Student: The target is a putative pterin-4-alpha-carbinolamine dehydratase from an unclassified Streptomyces.

Target sequence: MPSDPLSQKEIEDRLRELPGWAFGDDRIERTYRVGTHRDAGALVAHICAVQDELNHHSELTLGYNTVRLSVNSHDAGDVVTEQDFGLAERVEALAPAHGAS

Starting antibody Fv: VH: DVQLQESGPSLVKPSQTLSLTCSVTGDSITKRSWSWIRKFPGNRLEYMGYVFRSGFTLYNPSLKSRISITRDTSKNQYYLDLNSVTTEDTATYYCANRLLEYWGQGTLVTVSA VL: DIVLTQSPATLSVTPGNSVSLSCRASQSVSDYLHWYQQKSHESPRLLIKFASERASGIPSRFSGSGSGTDFTLSINSVETEDFGMYFCQQLYSPPSTFGGGTKLEIK

In silico complex, binder last:
Amino acid sequence: MPSDPLSQKEIEDRLRELPGWAFGDDRIERTYRVGTHRDAGALVAHICAVQDELNHHSELTLGYNTVRLSVNSHDAGDVVTEQDFGLAERVEALAPAHGAS
Amino acid sequence: DVQLQESGPSLVKPSQTLSLTCSVTGDSITKRSWSWIRKFPGNRLEYMGYVFRSGFTLYNPSLKSRISITRDTSKNQYYLDLNSVTTEDTATYYCANRLLEYWGQGTLVTVSA
Amino acid sequence: DIVLTQSPATLSVTPGNSVSLSCRASQSVSDYLHWYQQKSHESPRLLIKFASERASGIPSRFSGSGSGTDFTLSINSVETEDFGMYFCQQLYSPPSTFGGGTKLEIK
Repeated sequence: MPSDPLSQKEIEDRLRELPGWAFGDDRIERTYRVGTHRDAGALVAHICAVQDELNHHSELTLGYNTVRLSVNSHDAGDVVTEQDFGLAERVEALAPAHGAS
Repeated sequence: DVQLQESGPSLVKPSQTLSLTCSVTGDSITKRSWSWIRKFPGNRLEYMGYVFRSGFTLYNPSLKSRISITRDTSKNQYYLDLNSVTTEDTATYYCANRLLEYWGQGTLVTVSA
Repeated sequence: DIVLTQSPATLSVTPGNSVSLSCRASQSVSDYLHWYQQKSHESPRLLIKFASERASGIPSRFSGSGSGTDFTLSINSVETEDFGMYFCQQLYSPPSTFGGGTKLEIK
């Protein structure tokens, strides 16, 4: 069942618990920095596995030592929903094990 | 109005598991992220970790694999388990929401032989 | 871990005077800095969230300022009920950390 769109105020309130995440262009996004390119690749692989488990996928960009996520909910009209925050929370929980900041 | 209440033993022996319950009233625990904090003798506060709305957790690495935070949404409760305690774990333990706007009253746990 | 250094450790003040308490972070925490009051035998009470936003029900004599690494809690016209411990907390970088506290006591 698709989640309902969140208002801009609701999004901003939720982002106050997620430092480093930002809202723009009807998406939430975060860039993680890691120690090496191999560490960035490992983080991407873990995020991909989590996204498949949640059946919710972001645009992922692998840089030299960075990983950027950008996500919204296509089935809700390309806007931010609770599903996007659920993904953000899961990535926040796994990121420390990768040395990501 | 959100209210939190810690419960559990006040005395735990070294090497045992310290287990505490936080009972939440006034809101569903699935609507917020929830945390455990402790205050050592000498006024040092430590943020132990929290559970997200989604049920995933983030722990203070100083506690390594000793800490577990879980919840039971049907009872509107969440829990702290701290394994292999020593006398250095003697503290007042508080439950609170992630941003620490609402606090329980605190429960003193003494770890002693 | 981000270290928060609070100064002074103890501040003696006559009721009616104003005070400022300092919290310095070892690296930037943006505005993710909260202030708490804790009186003897009580739970901490949130005073200021996000460096400058007064929490619900907190008297206007409390105010917060700063960003990045330098933060100040100001109490205008201290009242007898204000005596106790004051802690700052950063919520920017895991793990969240607290300062060592400032004791506000009657002069």

Tutor: Every structure and binding effect discussed here is predicted by a model, and none is measured.

Student: Numbering sequentially along each chain, what does heavy L58R do?

Tutor: Heavy L58 only grazes target E92 and P96. With arginine, predicted binding is essentially unchanged, so the starting design remains the baseline, the best so far and the one being mutated. The arginine forms a salt bridge with E92 and rests on P96. Heavy F52 also gains target L18, but light Y92 loses target P19, so the changes may cancel.

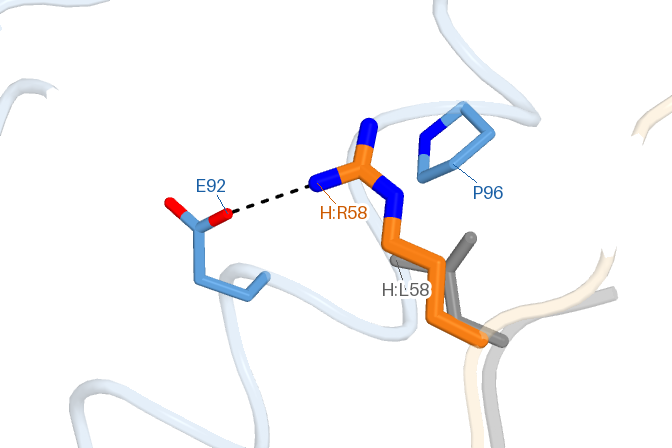
Heavy L58R beside target E92 and P96, with the old side chain gray, the new one orange and target residues blue. Here and below, any dashes link polar atoms that lie close in one sampled model; a bond that most other predictions lack is treated as absent in the text.

Student: What about heavy F56I?

Tutor: Heavy F56 lies against target R90. Predicted affinity holds about level, and the baseline stays. Isoleucine also reaches R90, suggesting that this contact does not need an aromatic ring.

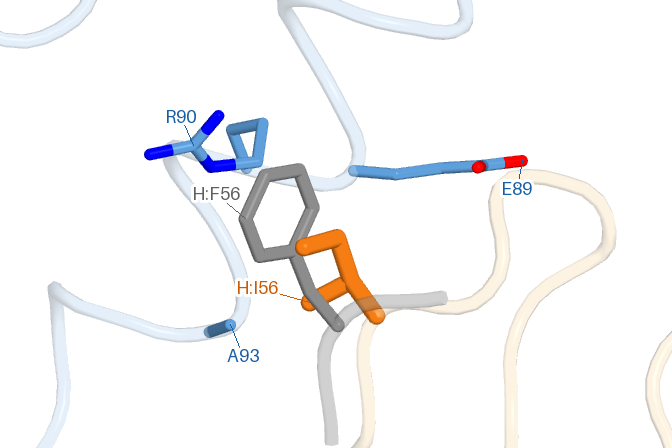
Heavy F56I near target E89, R90 and A93.

Student: How does heavy S33F + heavy R98K + light Y32W fare?

Tutor: Heavy S33 and R98 just brush target E17, while light Y32 sits on target R16 and P19. This design is less likely to bind, by the model, and is set aside. Heavy F33 meets target E17, L18 and E89, heavy K98 hydrogen-bonds to the E17 backbone, and light W32 spans R16 through P19. However, light Y92 loses P19 and light K49 nears the similarly charged R16. Those shifts may outweigh the gains, but no single mutation can be blamed.

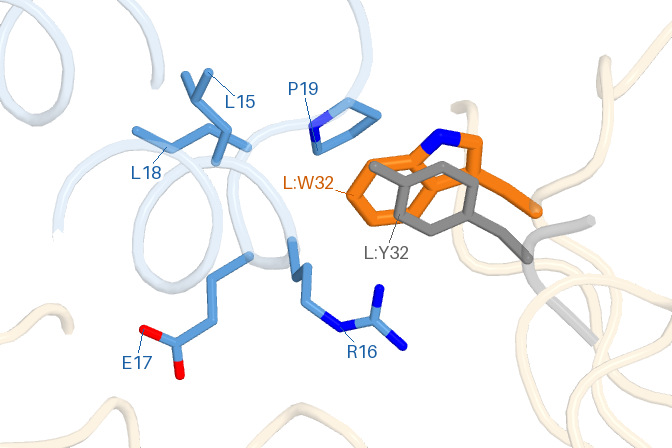
Light Y32W along target L15 through P19.

Student: And heavy L58N + light L91I + light Y92F?

Tutor: Heavy L58 skims target E92 and P96, and target P19 lies against light Y92 and, marginally, light L91. The result is a large predicted loss, so none is kept. The model cannot place this antibody reliably, which leaves the cause unresolved.

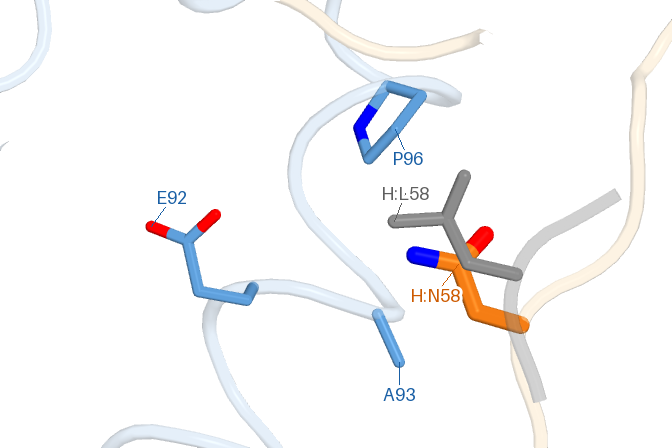
Heavy L58N near target E92, A93 and P96.

Student: What happens with heavy S33F + heavy S54V + heavy F56T?

Tutor: Heavy S33 hardly reaches target E17, heavy S54 hydrogen-bonds to target E89, and heavy F56 leans on target R90. The modelled interaction gets stronger, and this becomes the baseline. F33 packs against target E17, L18 and E89, with a backbone hydrogen bond to E17. V54 gives up serine's side-chain bond but keeps the backbone bond to E89 and contacts E89 and R90. T56 still meets R90, and heavy R53 adds a backbone bond to E89. Fuller packing against the target's helices probably helps, though the credit belongs to the set.

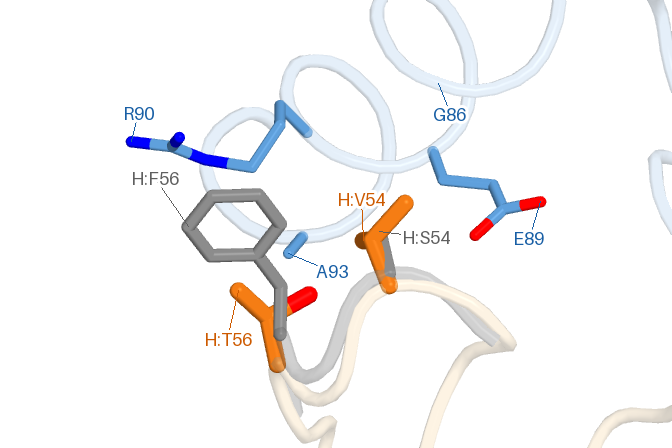
Heavy S54V + heavy F56T beside target G86, E89, R90 and A93.

Student: What does heavy R98K do alone?

Tutor: Heavy R98 makes only glancing contact with target E17 and P19. Predicted binding is about the same, so arginine stays. Lysine hydrogen-bonds to the E17 backbone, but that may do little more than replace bonds to water.

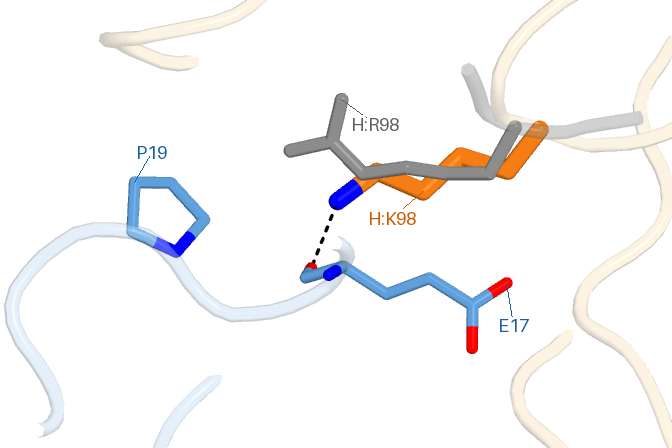
Heavy R98K near target E17 and P19.

Student: How about heavy R53W?

Tutor: Heavy R53 lies against target R14, despite their shared positive charge, and against target E89, where it also makes a backbone hydrogen bond. Predicted affinity decreases sharply, and the mutation is dropped. No dependable binding arrangement emerges, perhaps because a rigid ring cannot fit where the flexible arginine does.

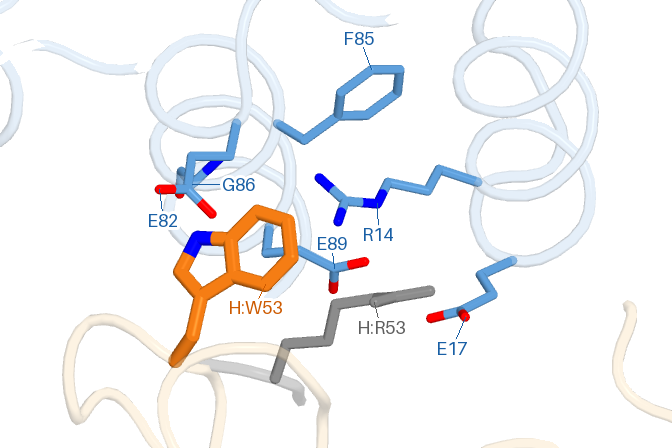
Heavy R53W among target R14, E17, E82, F85, G86 and E89.

Student: And heavy R53D?

Tutor: This replaces the same arginine, next to target R14 and E89, with a negative charge. By the model, the design is far less likely to bind, so R53 stays. Its placement is uncertain too. Aspartate might seem a match for R14, but target E17, E82 and E89 are also nearby. Both replacements suggest that a long, positive side chain suits this largely acidic patch.

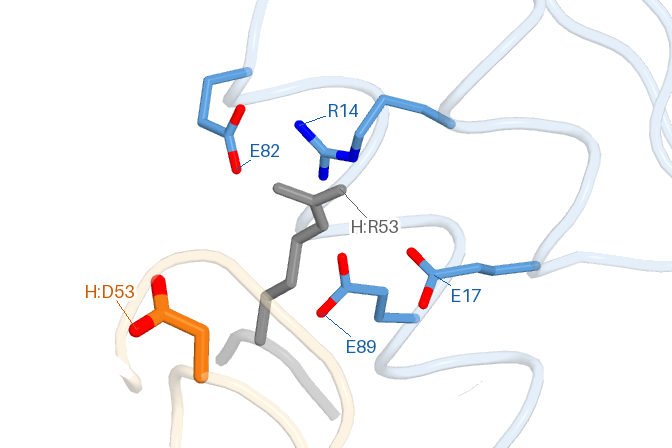
Heavy R53D laid onto the baseline's pose, with target R14, E17, E82 and E89.

Student: What comes of heavy R32L?

Tutor: Heavy R32 has only faint contact with target E17. Predicted binding is greatly reduced, and the baseline stands. There is no trustworthy pose, and so slight a contact does not explain the loss. Arginine may support its loop or complement the nearby negative charge.

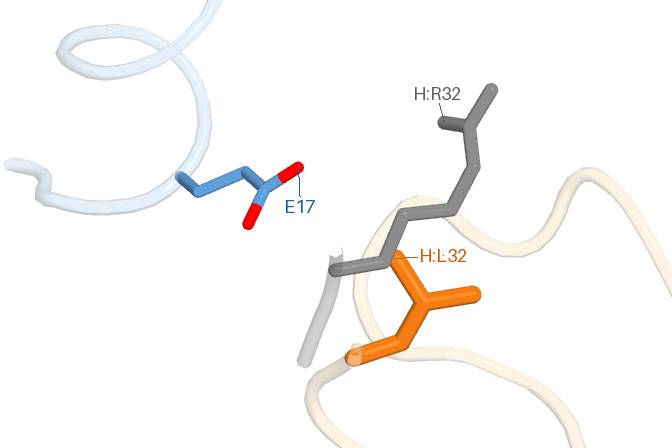
Heavy R32L near target E17.

Student: What about light F50L?

Tutor: Light F50 rests against target R16. The modelled interaction gets weaker, so phenylalanine is retained. Leucine finds no lasting contact, and the salt bridge from light E53 to R16 disappears. The flat ring plausibly holds that arginine in position for its charged partner.

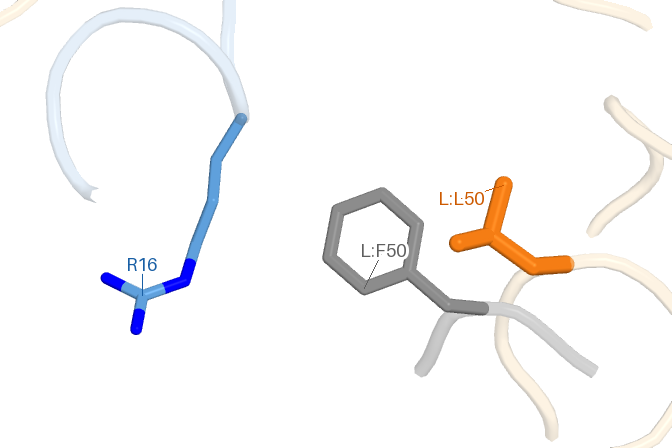
Light F50L beside target R16.

Student: How does heavy L99F turn out?

Tutor: Heavy L99 contacts target R16 and E17. There is no clear predicted gain or loss, and leucine stays. Phenylalanine touches the same pair. Light Y32 gains packing and a backbone hydrogen bond with R16, while heavy F33 loses target L18, possibly an even trade.

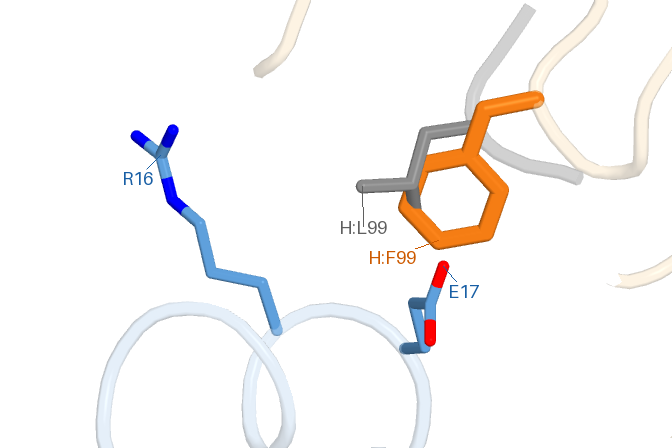
Heavy L99F beside target R16 and E17.

Student: And heavy L99Y?

Tutor: Starting again from leucine against target R16 and E17, predicted affinity decreases steeply, and the design is discarded. The model settles on no convincing pose. Since phenylalanine is tolerated, the added hydroxyl is the likely problem, either crowding the site or being buried without a partner.

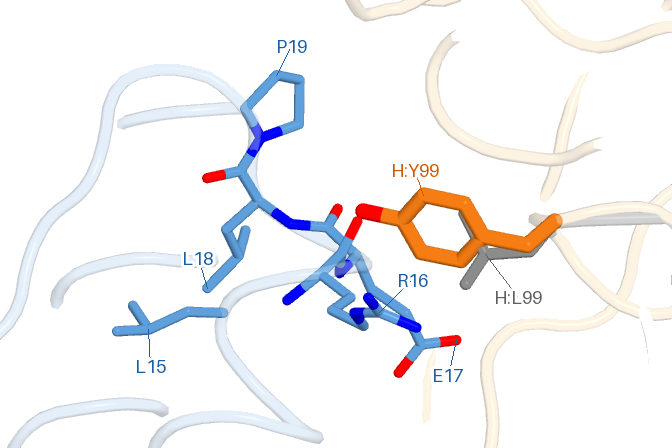
Heavy L99Y laid onto the baseline's pose, with target L15 through P19.

Student: What does light Y32E do?

Tutor: In this baseline, light Y32 sits on target P19. The modelled interaction gets much weaker, so glutamate is not kept. It still touches P19, but light F50 loses target R16 and heavy V54 loses target R90. Heavy R53 gains a salt bridge to target E89, and heavy R98 a bond to the target E17 backbone, evidently without compensating. A charge beside nonpolar proline may be costly to strip of water.

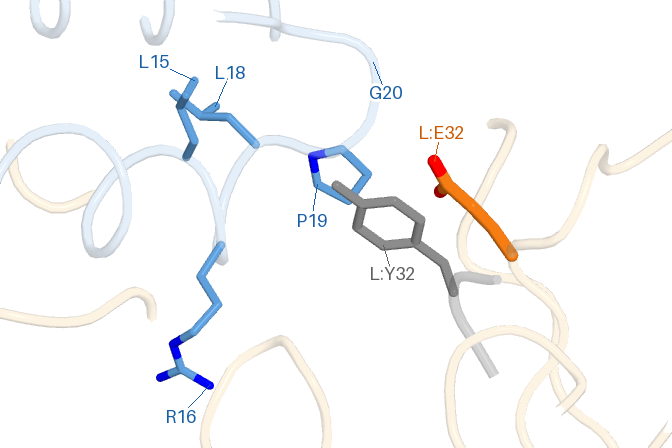
Light Y32E near target L15, R16, L18, P19 and G20.

Student: What happens with heavy F52Y?

Tutor: Heavy F52 lies across target E89, E92 and A93. The predicted loss is large, and the baseline holds. Tyrosine touches the same residues, so the contacts alone give no explanation. Its hydroxyl may be poorly accommodated against this helix.

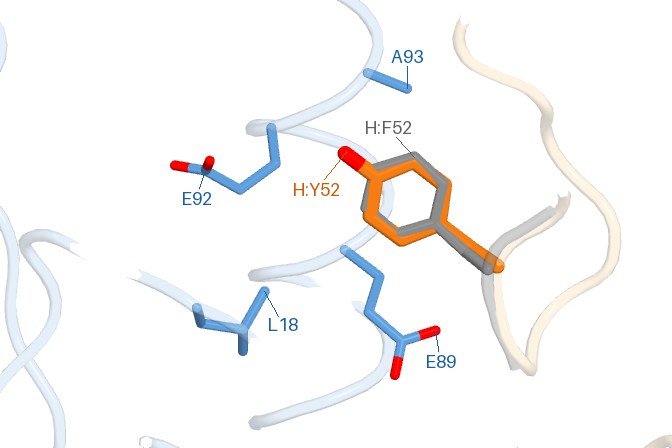
Heavy F52Y near target L18, E89, E92 and A93.

Student: How about light Y32A?

Tutor: This removes the ring that covers target P19. Predicted binding is roughly unchanged, and the mutation is not carried forward. Alanine has no consistent target contact, and heavy V54 loses target R90. Tyrosine apparently contributes little, so glutamate's penalty probably comes from its charge rather than the missing ring.

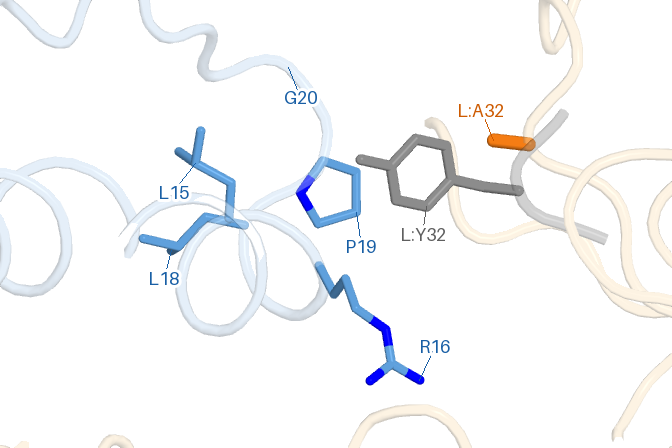
Light Y32A with target L15, R16, L18, P19 and G20.

Student: And light Y32W by itself?

Tutor: It replaces the same tyrosine on target P19. Predicted affinity increases, giving a new baseline. Tryptophan covers target R16, E17, L18 and P19, and heavy R98 gains a hydrogen bond to the E17 backbone. The broad, uncharged ring likely supplies packing that tyrosine and alanine cannot. This mutation also appears in the earlier combination that lost ground, so a group's result need not describe each member.

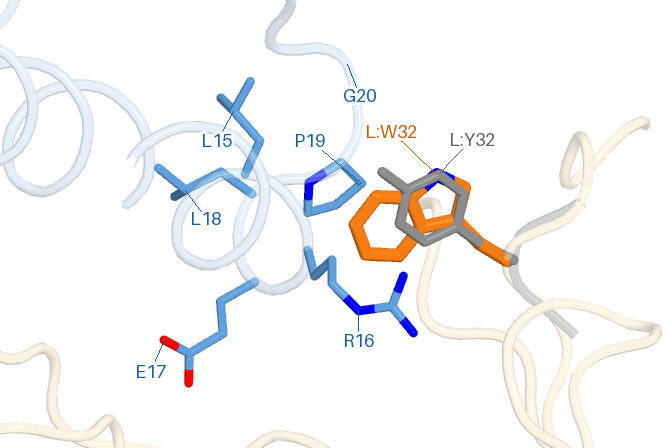
Light Y32W along target L15 through G20.

Student: What about heavy F52R + heavy V54H + heavy T56Y?

Tutor: Heavy F52 contacts target E89, E92 and A93, heavy V54 meets target G86, E89 and R90, and heavy T56 touches R90. This design is much less likely to bind, by the model, and is dropped. Its position on the target is unresolved. Larger, more polar side chains may disrupt the close fit to the helix, but their effects cannot be separated.

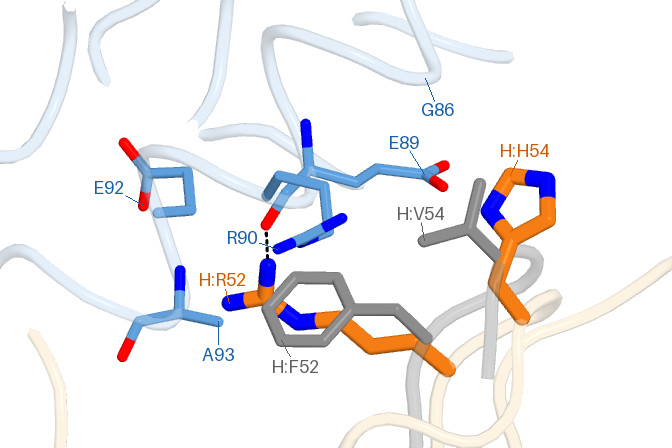
Heavy F52R + heavy V54H near target G86, E89, R90, E92 and A93.

Student: What does heavy L100G do?

Tutor: Heavy L100 has no stable contact with the target. Predicted binding is improved, and the mutation joins the baseline. Glycine makes no stable contact either, and heavy R98 loses its packing against target E17, so the contacts do not explain the gain. Glycine might relieve strain in the CDR-H3 loop.

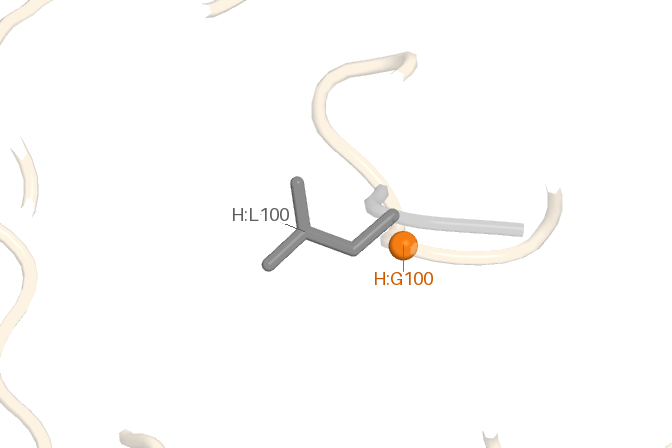
Heavy L100G, with no target residue close enough to be drawn.

Student: Which design is best overall?

Tutor: The one carrying heavy S33F + heavy S54V + heavy F56T + heavy L100G + light Y32W. Its predicted binding is greatly improved over the start, and its interface is modelled with confidence.

Final sequence: VH: DVQLQESGPSLVKPSQTLSLTCSVTGDSITKRFWSWIRKFPGNRLEYMGYVFRVGTTLYNPSLKSRISITRDTSKNQYYLDLNSVTTEDTATYYCANRLGEYWGQGTLVTVSA VL: DIVLTQSPATLSVTPGNSVSLSCRASQSVSDWLHWYQQKSHESPRLLIKFASERASGIPSRFSGSGSGTDFTLSINSVETEDFGMYFCQQLYSPPSTFGGGTKLEIK

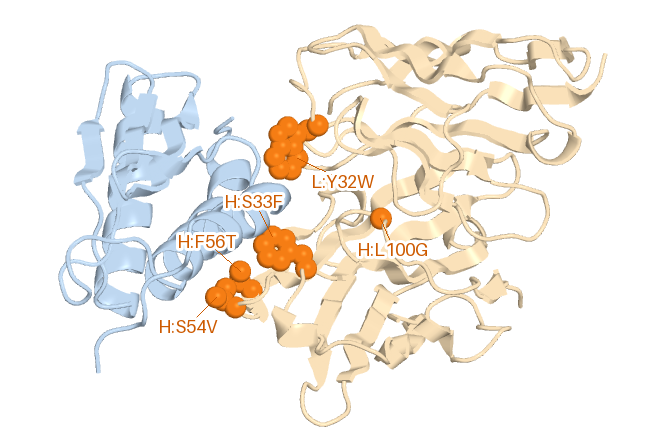
The whole final complex, with the target pale blue, the binder pale orange and side chains that differ from the start as orange spheres.

Student: So what does this target want from a binder?

Tutor: The predictions favor close packing on two patches. Along target R16 to P19, they favor aromatic rings: tryptophan at light 32, phenylalanine at light 50 beside the light E53 salt bridge to R16, and possibly phenylalanine at heavy 33. Heavy 99 accepts leucine or phenylalanine, and neighboring heavy 100 does better as glycine.

Along the target helix bearing E89, R90, E92 and A93, they favor phenylalanine at heavy 52 and arginine at heavy 53, which forms a salt bridge with target E82 in the final design. Compact valine and threonine suit heavy 54 and 56, at least together with heavy F33.

The predictions argue against adding a hydroxyl to a ring at heavy 52 or 99, placing a negative charge at light 32, removing the ring at light 50, or replacing the arginines at heavy 32 and 53. An extra salt bridge or hydrogen bond alone is no assurance of a predicted gain.